# Side-chain requirements of a nanobody designed against a Thermoprotei phosphoribosyltransferase

The target is a phosphoribosyltransferase from Thermoprotei, possibly one domain of the protein: MKVVYLPWSKAIELCYRLASMILDNGRHYDTVVAISRGGLLPARIISDVIGVDDFIVLRSRFWGIGGRIREEPEVAMHEAVNVRGKDVIVVDEVVDTGATLAKITRLVKDMGARSVETAVLHYKSSSSFKPDYYAEKVDEWAWIFYPWSFSETLYGLAKTRGGDIYEEAFRVLREVNATELYLDPHRIRESLKRYTG

The starting binder is a nanobody (VHH): QVQLQESGGGLVQPGGSLRLSCAASGFTFSDFAMSWVRQAPGKGLEVVSDISDKGDITYYADSVRGRFTISRDNAKNTLYLQMNSLKPEDTAVYYCAKKFSGGGSDGFDYRGPGTQVTVSS

Predicted structure:
Amino acid sequence: MKVVYLPWSKAIELCYRLASMILDNGRHYDTVVAISRGGLLPARIISDVIGVDDFIVLRSRFWGIGGRIREEPEVAMHEAVNVRGKDVIVVDEVVDTGATLAKITRLVKDMGARSVETAVLHYKSSSSFKPDYYAEKVDEWAWIFYPWSFSETLYGLAKTRGGDIYEEAFRVLREVNATELYLDPHRIRESLKRYTG
Amino acid sequence: QVQLQESGGGLVQPGGSLRLSCAASGFTFSDFAMSWVRQAPGKGLEVVSDISDKGDITYYADSVRGRFTISRDNAKNTLYLQMNSLKPEDTAVYYCAKKFSGGGSDGFDYRGPGTQVTVSS
């Protein structure tokens, strides 16, 4: 399995590249939909750059803690999401197989949106769903190590390797040539403790 | 190292059945959700089915719901896909894939080399 480490400087560059592509296309959008949690930072930057302040967060959970799976996107809200008649752009960090984007797009259309377009930082070329905008194509089996998912990604990679979680986590960081770290080794250990049982 | 090895593919006529198996090693199999993913000629990857770590929750793509059954045997470190009522559009390479625990993405971190399933009269 290939891990592609994404430092903050590159992640920010990709976010503004994606936002600029949307701005340059000149299409009108009423609403930005962020797919929680991975889409939050790209969506926030896009919202700012294209001047759209209507910002909706939808949570799609196919994967629960402990490996549980749900068939449908989980929308955690108590008030009606209103996209009726709106031109919507849905933002996530990556499209792998496209299952999440396909279901969210259908949901938003079923709620009455006039149009639904999609934007991601990384498009895996093997995905059955092609986003309307993407900043980069990547290998279909590469795992993108995003800076905003640092601790949970590091934990998952270390857990897969087996043995001592902390030793394996630091081996992962060396193997991916991690840079631009904002947690020192002590803080990393403390953070990883939150993920161990 | 994580290793996944698929078997049970082959040539079958429409309406036929196949059972795919995936032998897993190099990780604690019972700790992870697993998937069957397929790639038809000239197409992208499609998640066919997912199964939770305990096997109590499953997901099926609409194209296979009612025809395919995913299962796992955690004592034998083996994932299965029972494929019934096969159609020509089921022709693909089928991959066994390990889900990423602890990440927020719906992606996979490891897969096997795949097994070819061809449905043709």

All structures and effects described here come from computation rather than measurement and may not reflect real binding. Residues are numbered sequentially along each chain, without an antibody numbering scheme.

The site includes three target tryptophans, Trp63 and Trp141 in loops and Trp143 in a strand, together with the loop-to-helix segment from Asp96 to Lys103 and the helix from Glu152 to Thr160. The nanobody meets it with its three binding loops, CDR1 to CDR3, and part of its framework. Each mutant is compared with its parent, the best design up to that point.

## The CDR2 face and the flanks of CDR3

The predicted effect of I57G with F108A on affinity is detrimental. In the parent, Ile57 of CDR2 rests against target Arg68 and Ile69, and Phe108 of CDR3 against target Thr97 and Trp141. The mutant cannot be placed reliably on the target. Both mutations remove nonpolar surface, so either could be responsible.

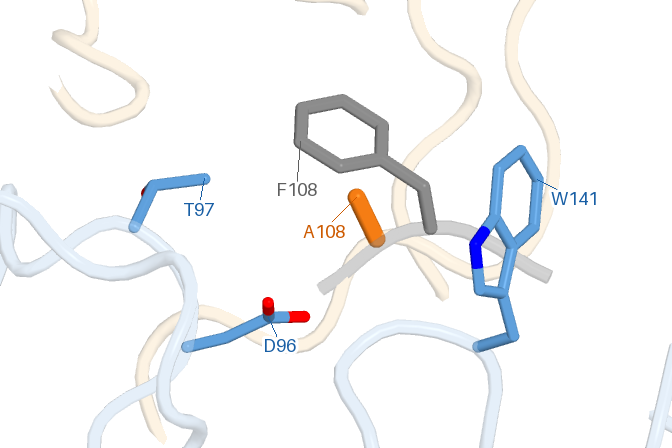
F108A beside target Asp96, Thr97 and Trp141, with the old side chain in gray, the new one in orange and target residues in blue. These views use one predicted model apiece and draw its polar contacts as dashes; the discussion ignores those that don't recur across predictions.

D53Y, compared with the parent, is predicted to reduce affinity greatly. Asp53 of CDR2 only grazes target Gly66, and the mutant has no dependable binding geometry. So small a contact does not explain the loss, although a large ring may be hard to fit here.

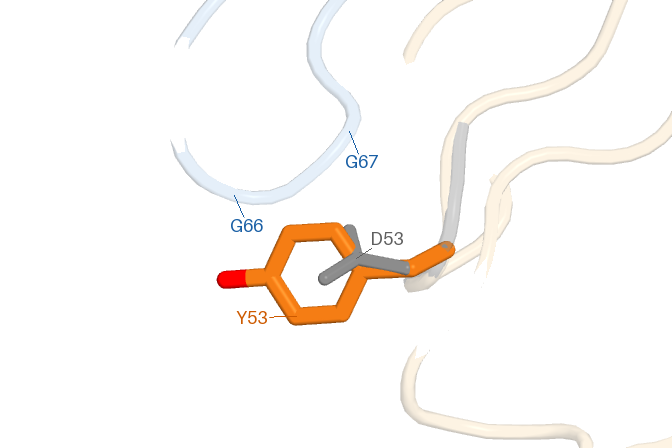
D53Y laid onto the parent's pose, near target Gly66 and Gly67.

For mutant K99F, expected affinity is lower than the parent's. Lys99 of CDR3 lies against target Trp63. Phenylalanine might seem a natural partner for tryptophan, but no convincing complex emerges, perhaps because a flexible chain fits where a rigid ring cannot.

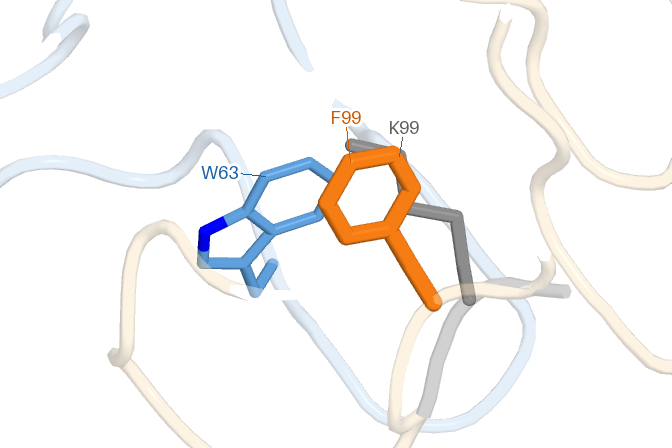
K99F beside target Trp63.

The modelled effect of D109L on affinity is unfavorable. Binder Asp109 touches target Met1, and the leucine mutant's placement is uncertain. A neighboring methionine is apparently insufficient reason to make this position hydrophobic.

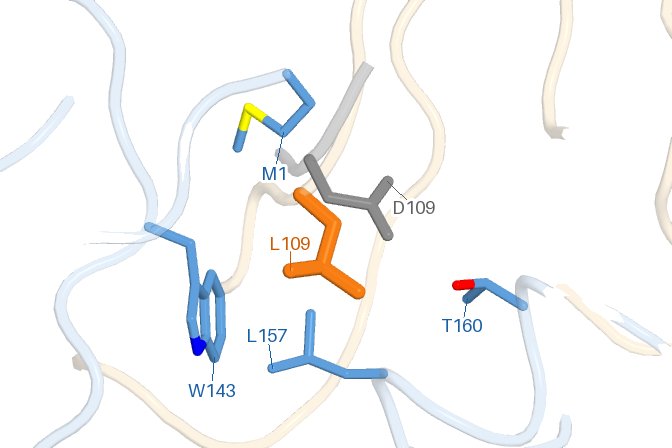
D109L with target Met1, Trp143, Leu157 and Thr160.

## The central stretch of CDR3 and its neighbors

D106V is predicted to weaken binding sharply. Binder Asp106 hydrogen-bonds to target Thr100 but sits near the like charge of target Asp96. Valine removes both the charge and the side chain's capacity to hydrogen-bond, and the mutant finds no reliable pose. The polar interaction seems to be worth more than relief from repulsion.

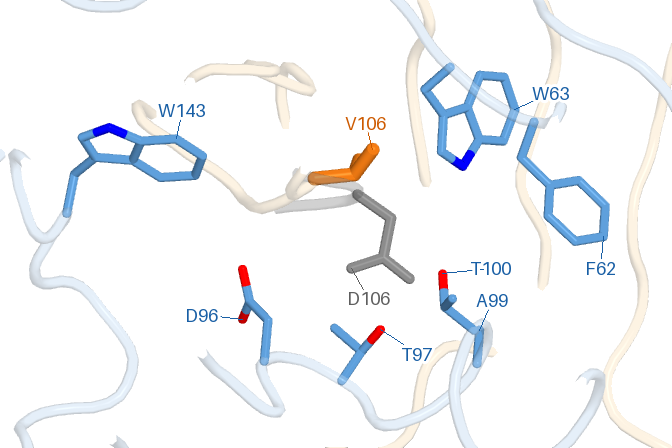
D106V among target residues including Asp96, Thr97, Ala99 and Thr100.

For the double mutant S101P and G103A, computed affinity is higher than the parent's. Binder Ser101 only brushes target Gly156 and Lys159, as binder Gly103 does target Glu152. Their replacements make fuller contact, Pro101 with target Gly156 and Ala103 with target Trp143. Binder Asp106 trades its hydrogen bond to target Thr100 for one to the Gly98 backbone and meets Ala99, while binder Tyr59 and Ser105 lose contact with target Glu71 and Trp143, respectively. Added packing and a stiffer loop may both help, but neither mutation can be credited alone. Both are carried forward.

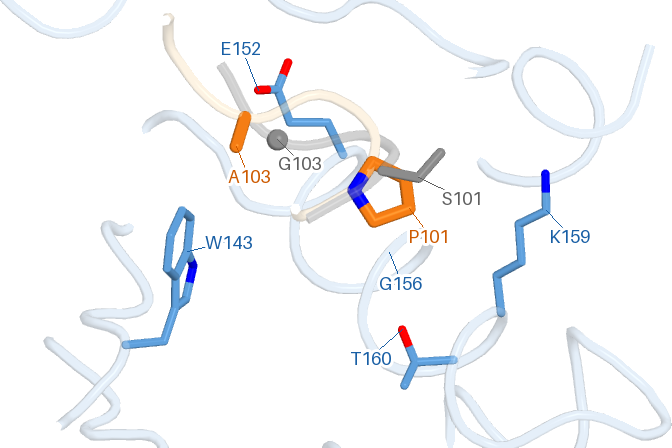
S101P and G103A with target Trp143, Glu152, Gly156, Lys159 and Thr160.

The expected effect of K99H on affinity is detrimental. In the new parent, Lys99 touches target Trp63 and lies near the positive charge of target Arg61. Histidine keeps the tryptophan contact and eases the repulsion, but binder Asp106 loses its packing against target Ala99. As with phenylalanine, a ring may disturb how the loop sits.

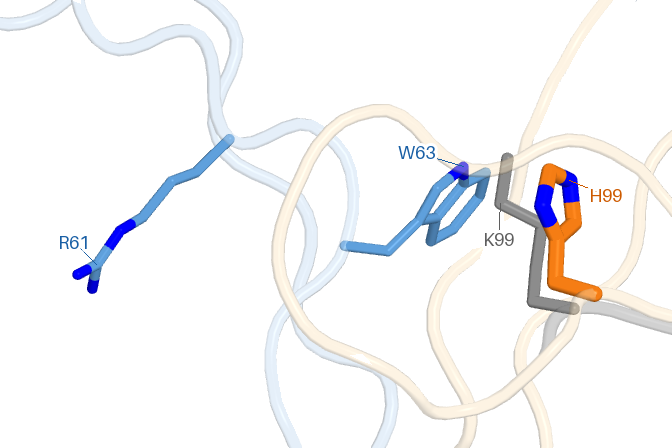
K99H beside target Arg61 and Trp63.

S105E is predicted to leave affinity about unchanged. Binder Ser105 hydrogen-bonds to target Thr100 and makes a backbone hydrogen bond with target Arg61. Glutamate instead bonds to target Ser60 and forms salt bridges with target Arg61 and Lys103, while binder Asp106 gains contact with target Thr97 and loses its bond to the Thr100 backbone. The cost of stripping water from the charges may offset the new bridges. The parent retains serine.

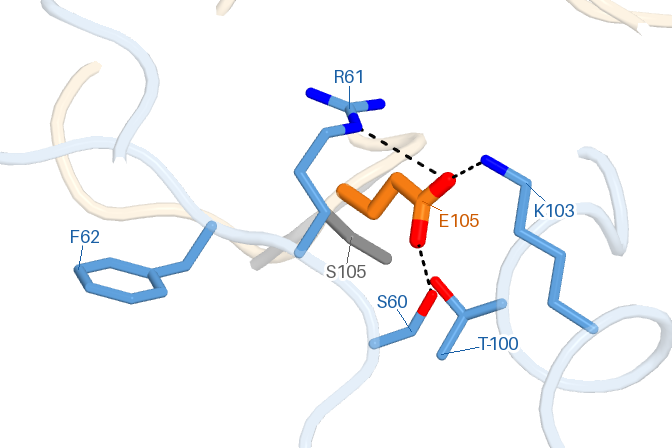
S105E with target Ser60, Arg61, Phe62, Thr100 and Lys103.

With K99H and P101L together, modelled affinity is far lower than the parent's. Binder His99 still touches target Trp63. Leu101 keeps proline's contact with target Gly156 and also reaches Gly66 and Lys159, the latter forming a salt bridge with binder Asp31. These additions do not explain the loss. Since K99H alone costs less, leucine probably adds to the damage, possibly by removing proline's restraint on the backbone.

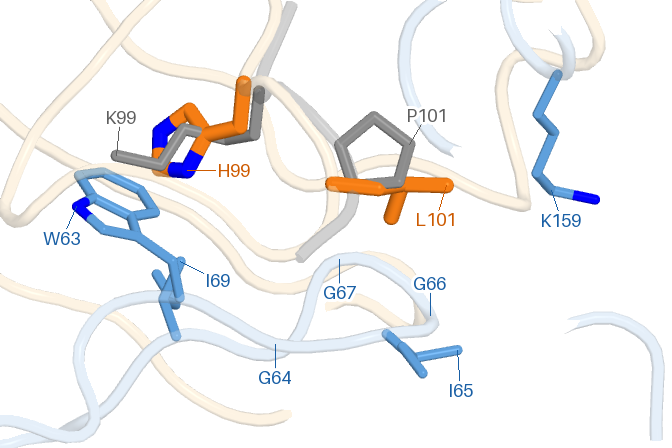
P101L and K99H with target Trp63 to Gly67, Ile69 and Lys159.

The predicted effect of A33M on affinity is adverse. Ala33 of CDR1 sits against target Trp63, and methionine keeps that contact while extending to target Gly67. The longer side chain may crowd a target loop that alanine already fits.

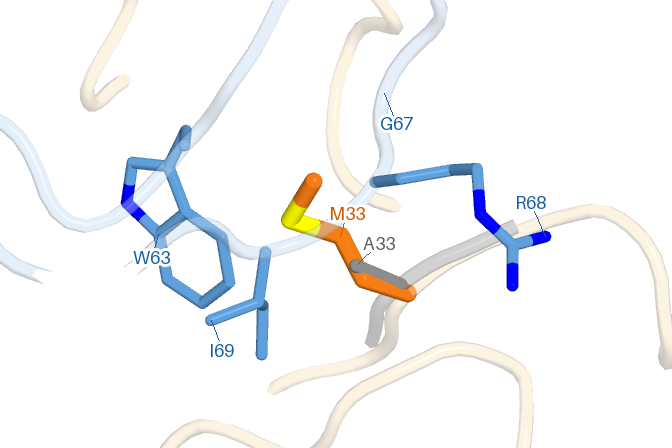
A33M beside target Trp63, Gly67, Arg68 and Ile69.

D106Y, relative to the parent, is expected to reduce affinity greatly. Binder Asp106 here hydrogen-bonds to target Thr97 and the backbone of Gly98, Ala99 and Thr100, where a helix begins. The tyrosine mutant has no trustworthy pose. A small carboxylate suits the exposed amides at the start of a helix, which would explain why neither valine nor tyrosine can replace it.

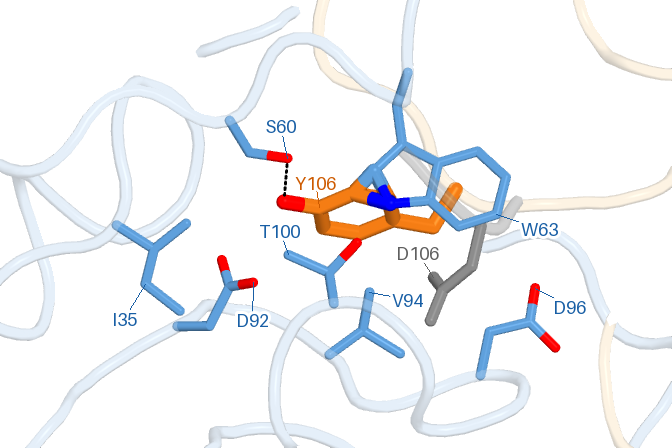
D106Y among target residues including Ser60, Trp63, Asp92, Asp96 and Thr100.

For mutant G104H, predicted affinity is higher than the parent's. Binder Gly104 scarcely reaches target Phe62, whereas histidine packs against target Glu93 and hydrogen-bonds to it. Elsewhere, binder Ile57 meets target Arg70, and target Trp141 gains a backbone hydrogen bond with binder Phe108 while losing contact with binder Arg111. Histidine plausibly fills unused space and gives the glutamate a polar partner. This mutant becomes the parent.

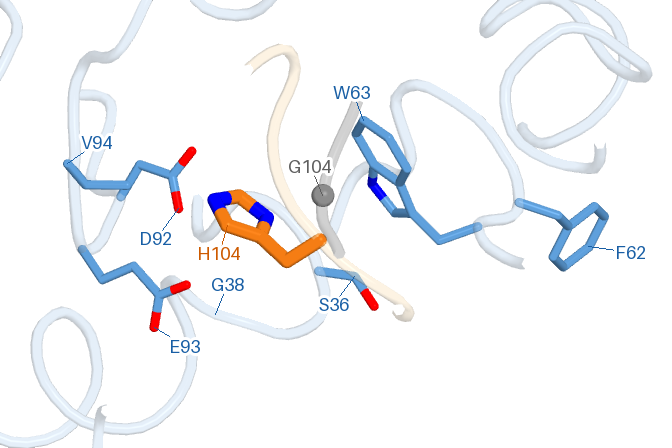
G104H with target residues including Phe62, Trp63, Asp92 and Glu93.

## The surface around target Trp141 and Trp143

The computed effect of F27Y with F100E on affinity is strongly detrimental. Binder residue 27 makes only glancing contact with target Thr160 in either form. Binder Phe100, however, nestles among target Trp143, Thr153, Gly156 and Leu157. Glutamate hydrogen-bonds to that tryptophan and forms a salt bridge with target Lys124, but gives up the helix contacts and approaches the like charge of target Asp96. F100E is the likelier cause, although it is not tested alone.

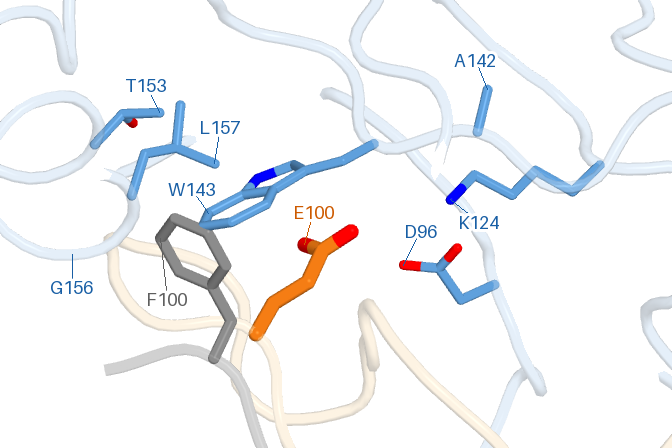
F100E with target residues including Asp96, Lys124, Trp143, Thr153 and Leu157.

K99H with F100P is predicted to reduce affinity severely. Binder His99 preserves the contact with target Trp63, but Pro100 retains only target Trp143 from phenylalanine's partners, and binder Asp106 loses its hold on target Ala99. K99H is unfavorable in an earlier parent, so the blame may be shared, though the result again suggests that the aromatic ring matters.

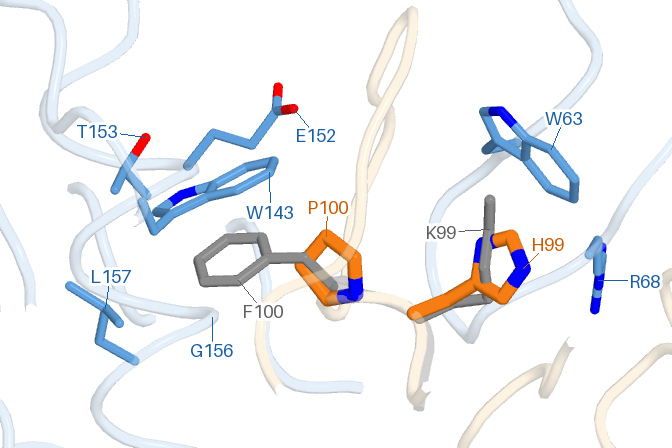
F100P and K99H with target residues including Trp63, Trp143, Thr153 and Leu157.

For mutant F108I, expected affinity exceeds the parent's. Isoleucine lies against target Thr97 and Trp141, as phenylalanine does. The backbone hydrogen bond to that tryptophan passes from binder residue 108 to Asp109, and binder Arg111 regains contact with it, while binder Ile57 leaves target Arg70. A compact, branched side chain may let this stretch settle more comfortably. F108I is carried forward.

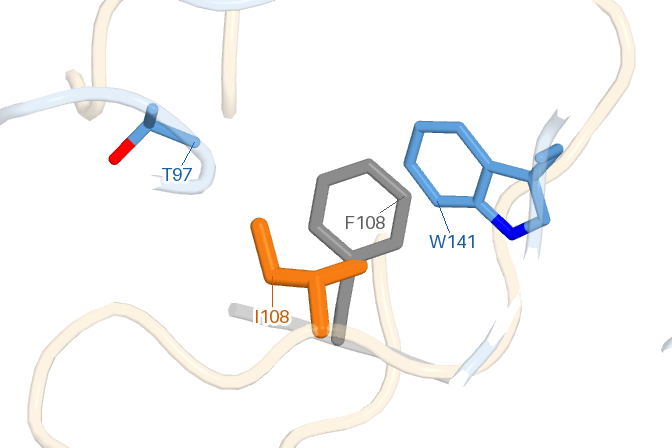
F108I beside target Thr97 and Trp141.

## CDR1 and CDR2 at target Lys159 and Trp63

Little or no effect on affinity is expected from D31S with S52N. Binder Asp31 rests against target Lys159, whereas serine makes a backbone hydrogen bond to it. Binder residue 52 touches target Trp63 as either serine or asparagine, though binder Asp50 loses its hydrogen bond to that ring. The changes may be individually neutral or may cancel, and neither is retained.

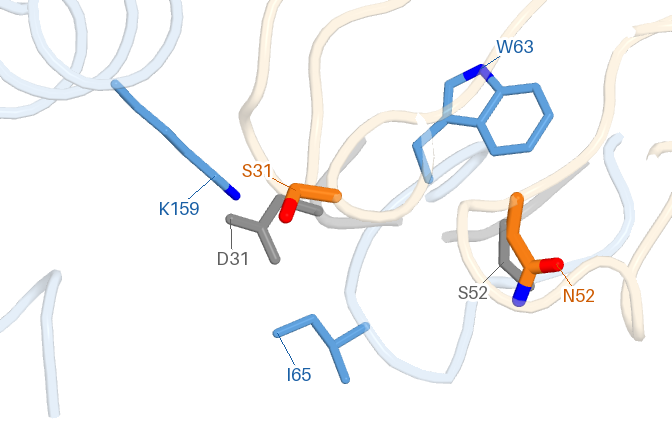
D31S and S52N with target Trp63, Ile65 and Lys159.

## The interface as a whole

The best design carries S101P, G103A, G104H and F108I. It is predicted to bind far better than the starting nanobody, with moderate confidence in the modelled interface.

Its sequence is: QVQLQESGGGLVQPGGSLRLSCAASGFTFSDFAMSWVRQAPGKGLEVVSDISDKGDITYYADSVRGRFTISRDNAKNTLYLQMNSLKPEDTAVYYCAKKFPGAHSDGIDYRGPGTQVTVSS

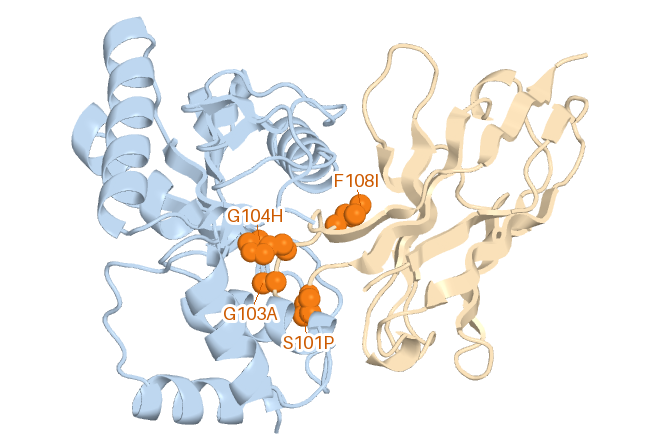
The final complex, with the target in pale blue, the binder in pale orange and side chains that differ from the start as orange spheres.

The predictions favor an interface carried mainly by CDR3. They call for an aromatic Phe100 between target Trp143 and the adjacent helix, a small acidic Asp106 at target Thr100, a hydrogen-bonding His104 facing target Glu93, and a branched hydrophobic Ile108 against target Thr97 and Trp141. Binder Pro101 and Ala103 are favored as a pair. Framework Leu45 and Val47 add contacts, but their importance is untested.

The same predictions argue against rings at binder position 99, added bulk at 33 or 53, hydrophobic replacements for Asp106 or Asp109, and trimming positions 57 and 108 together. They favor side chains that fit while preserving these interactions, since extra contacts, even salt bridges, do not by themselves raise predicted affinity.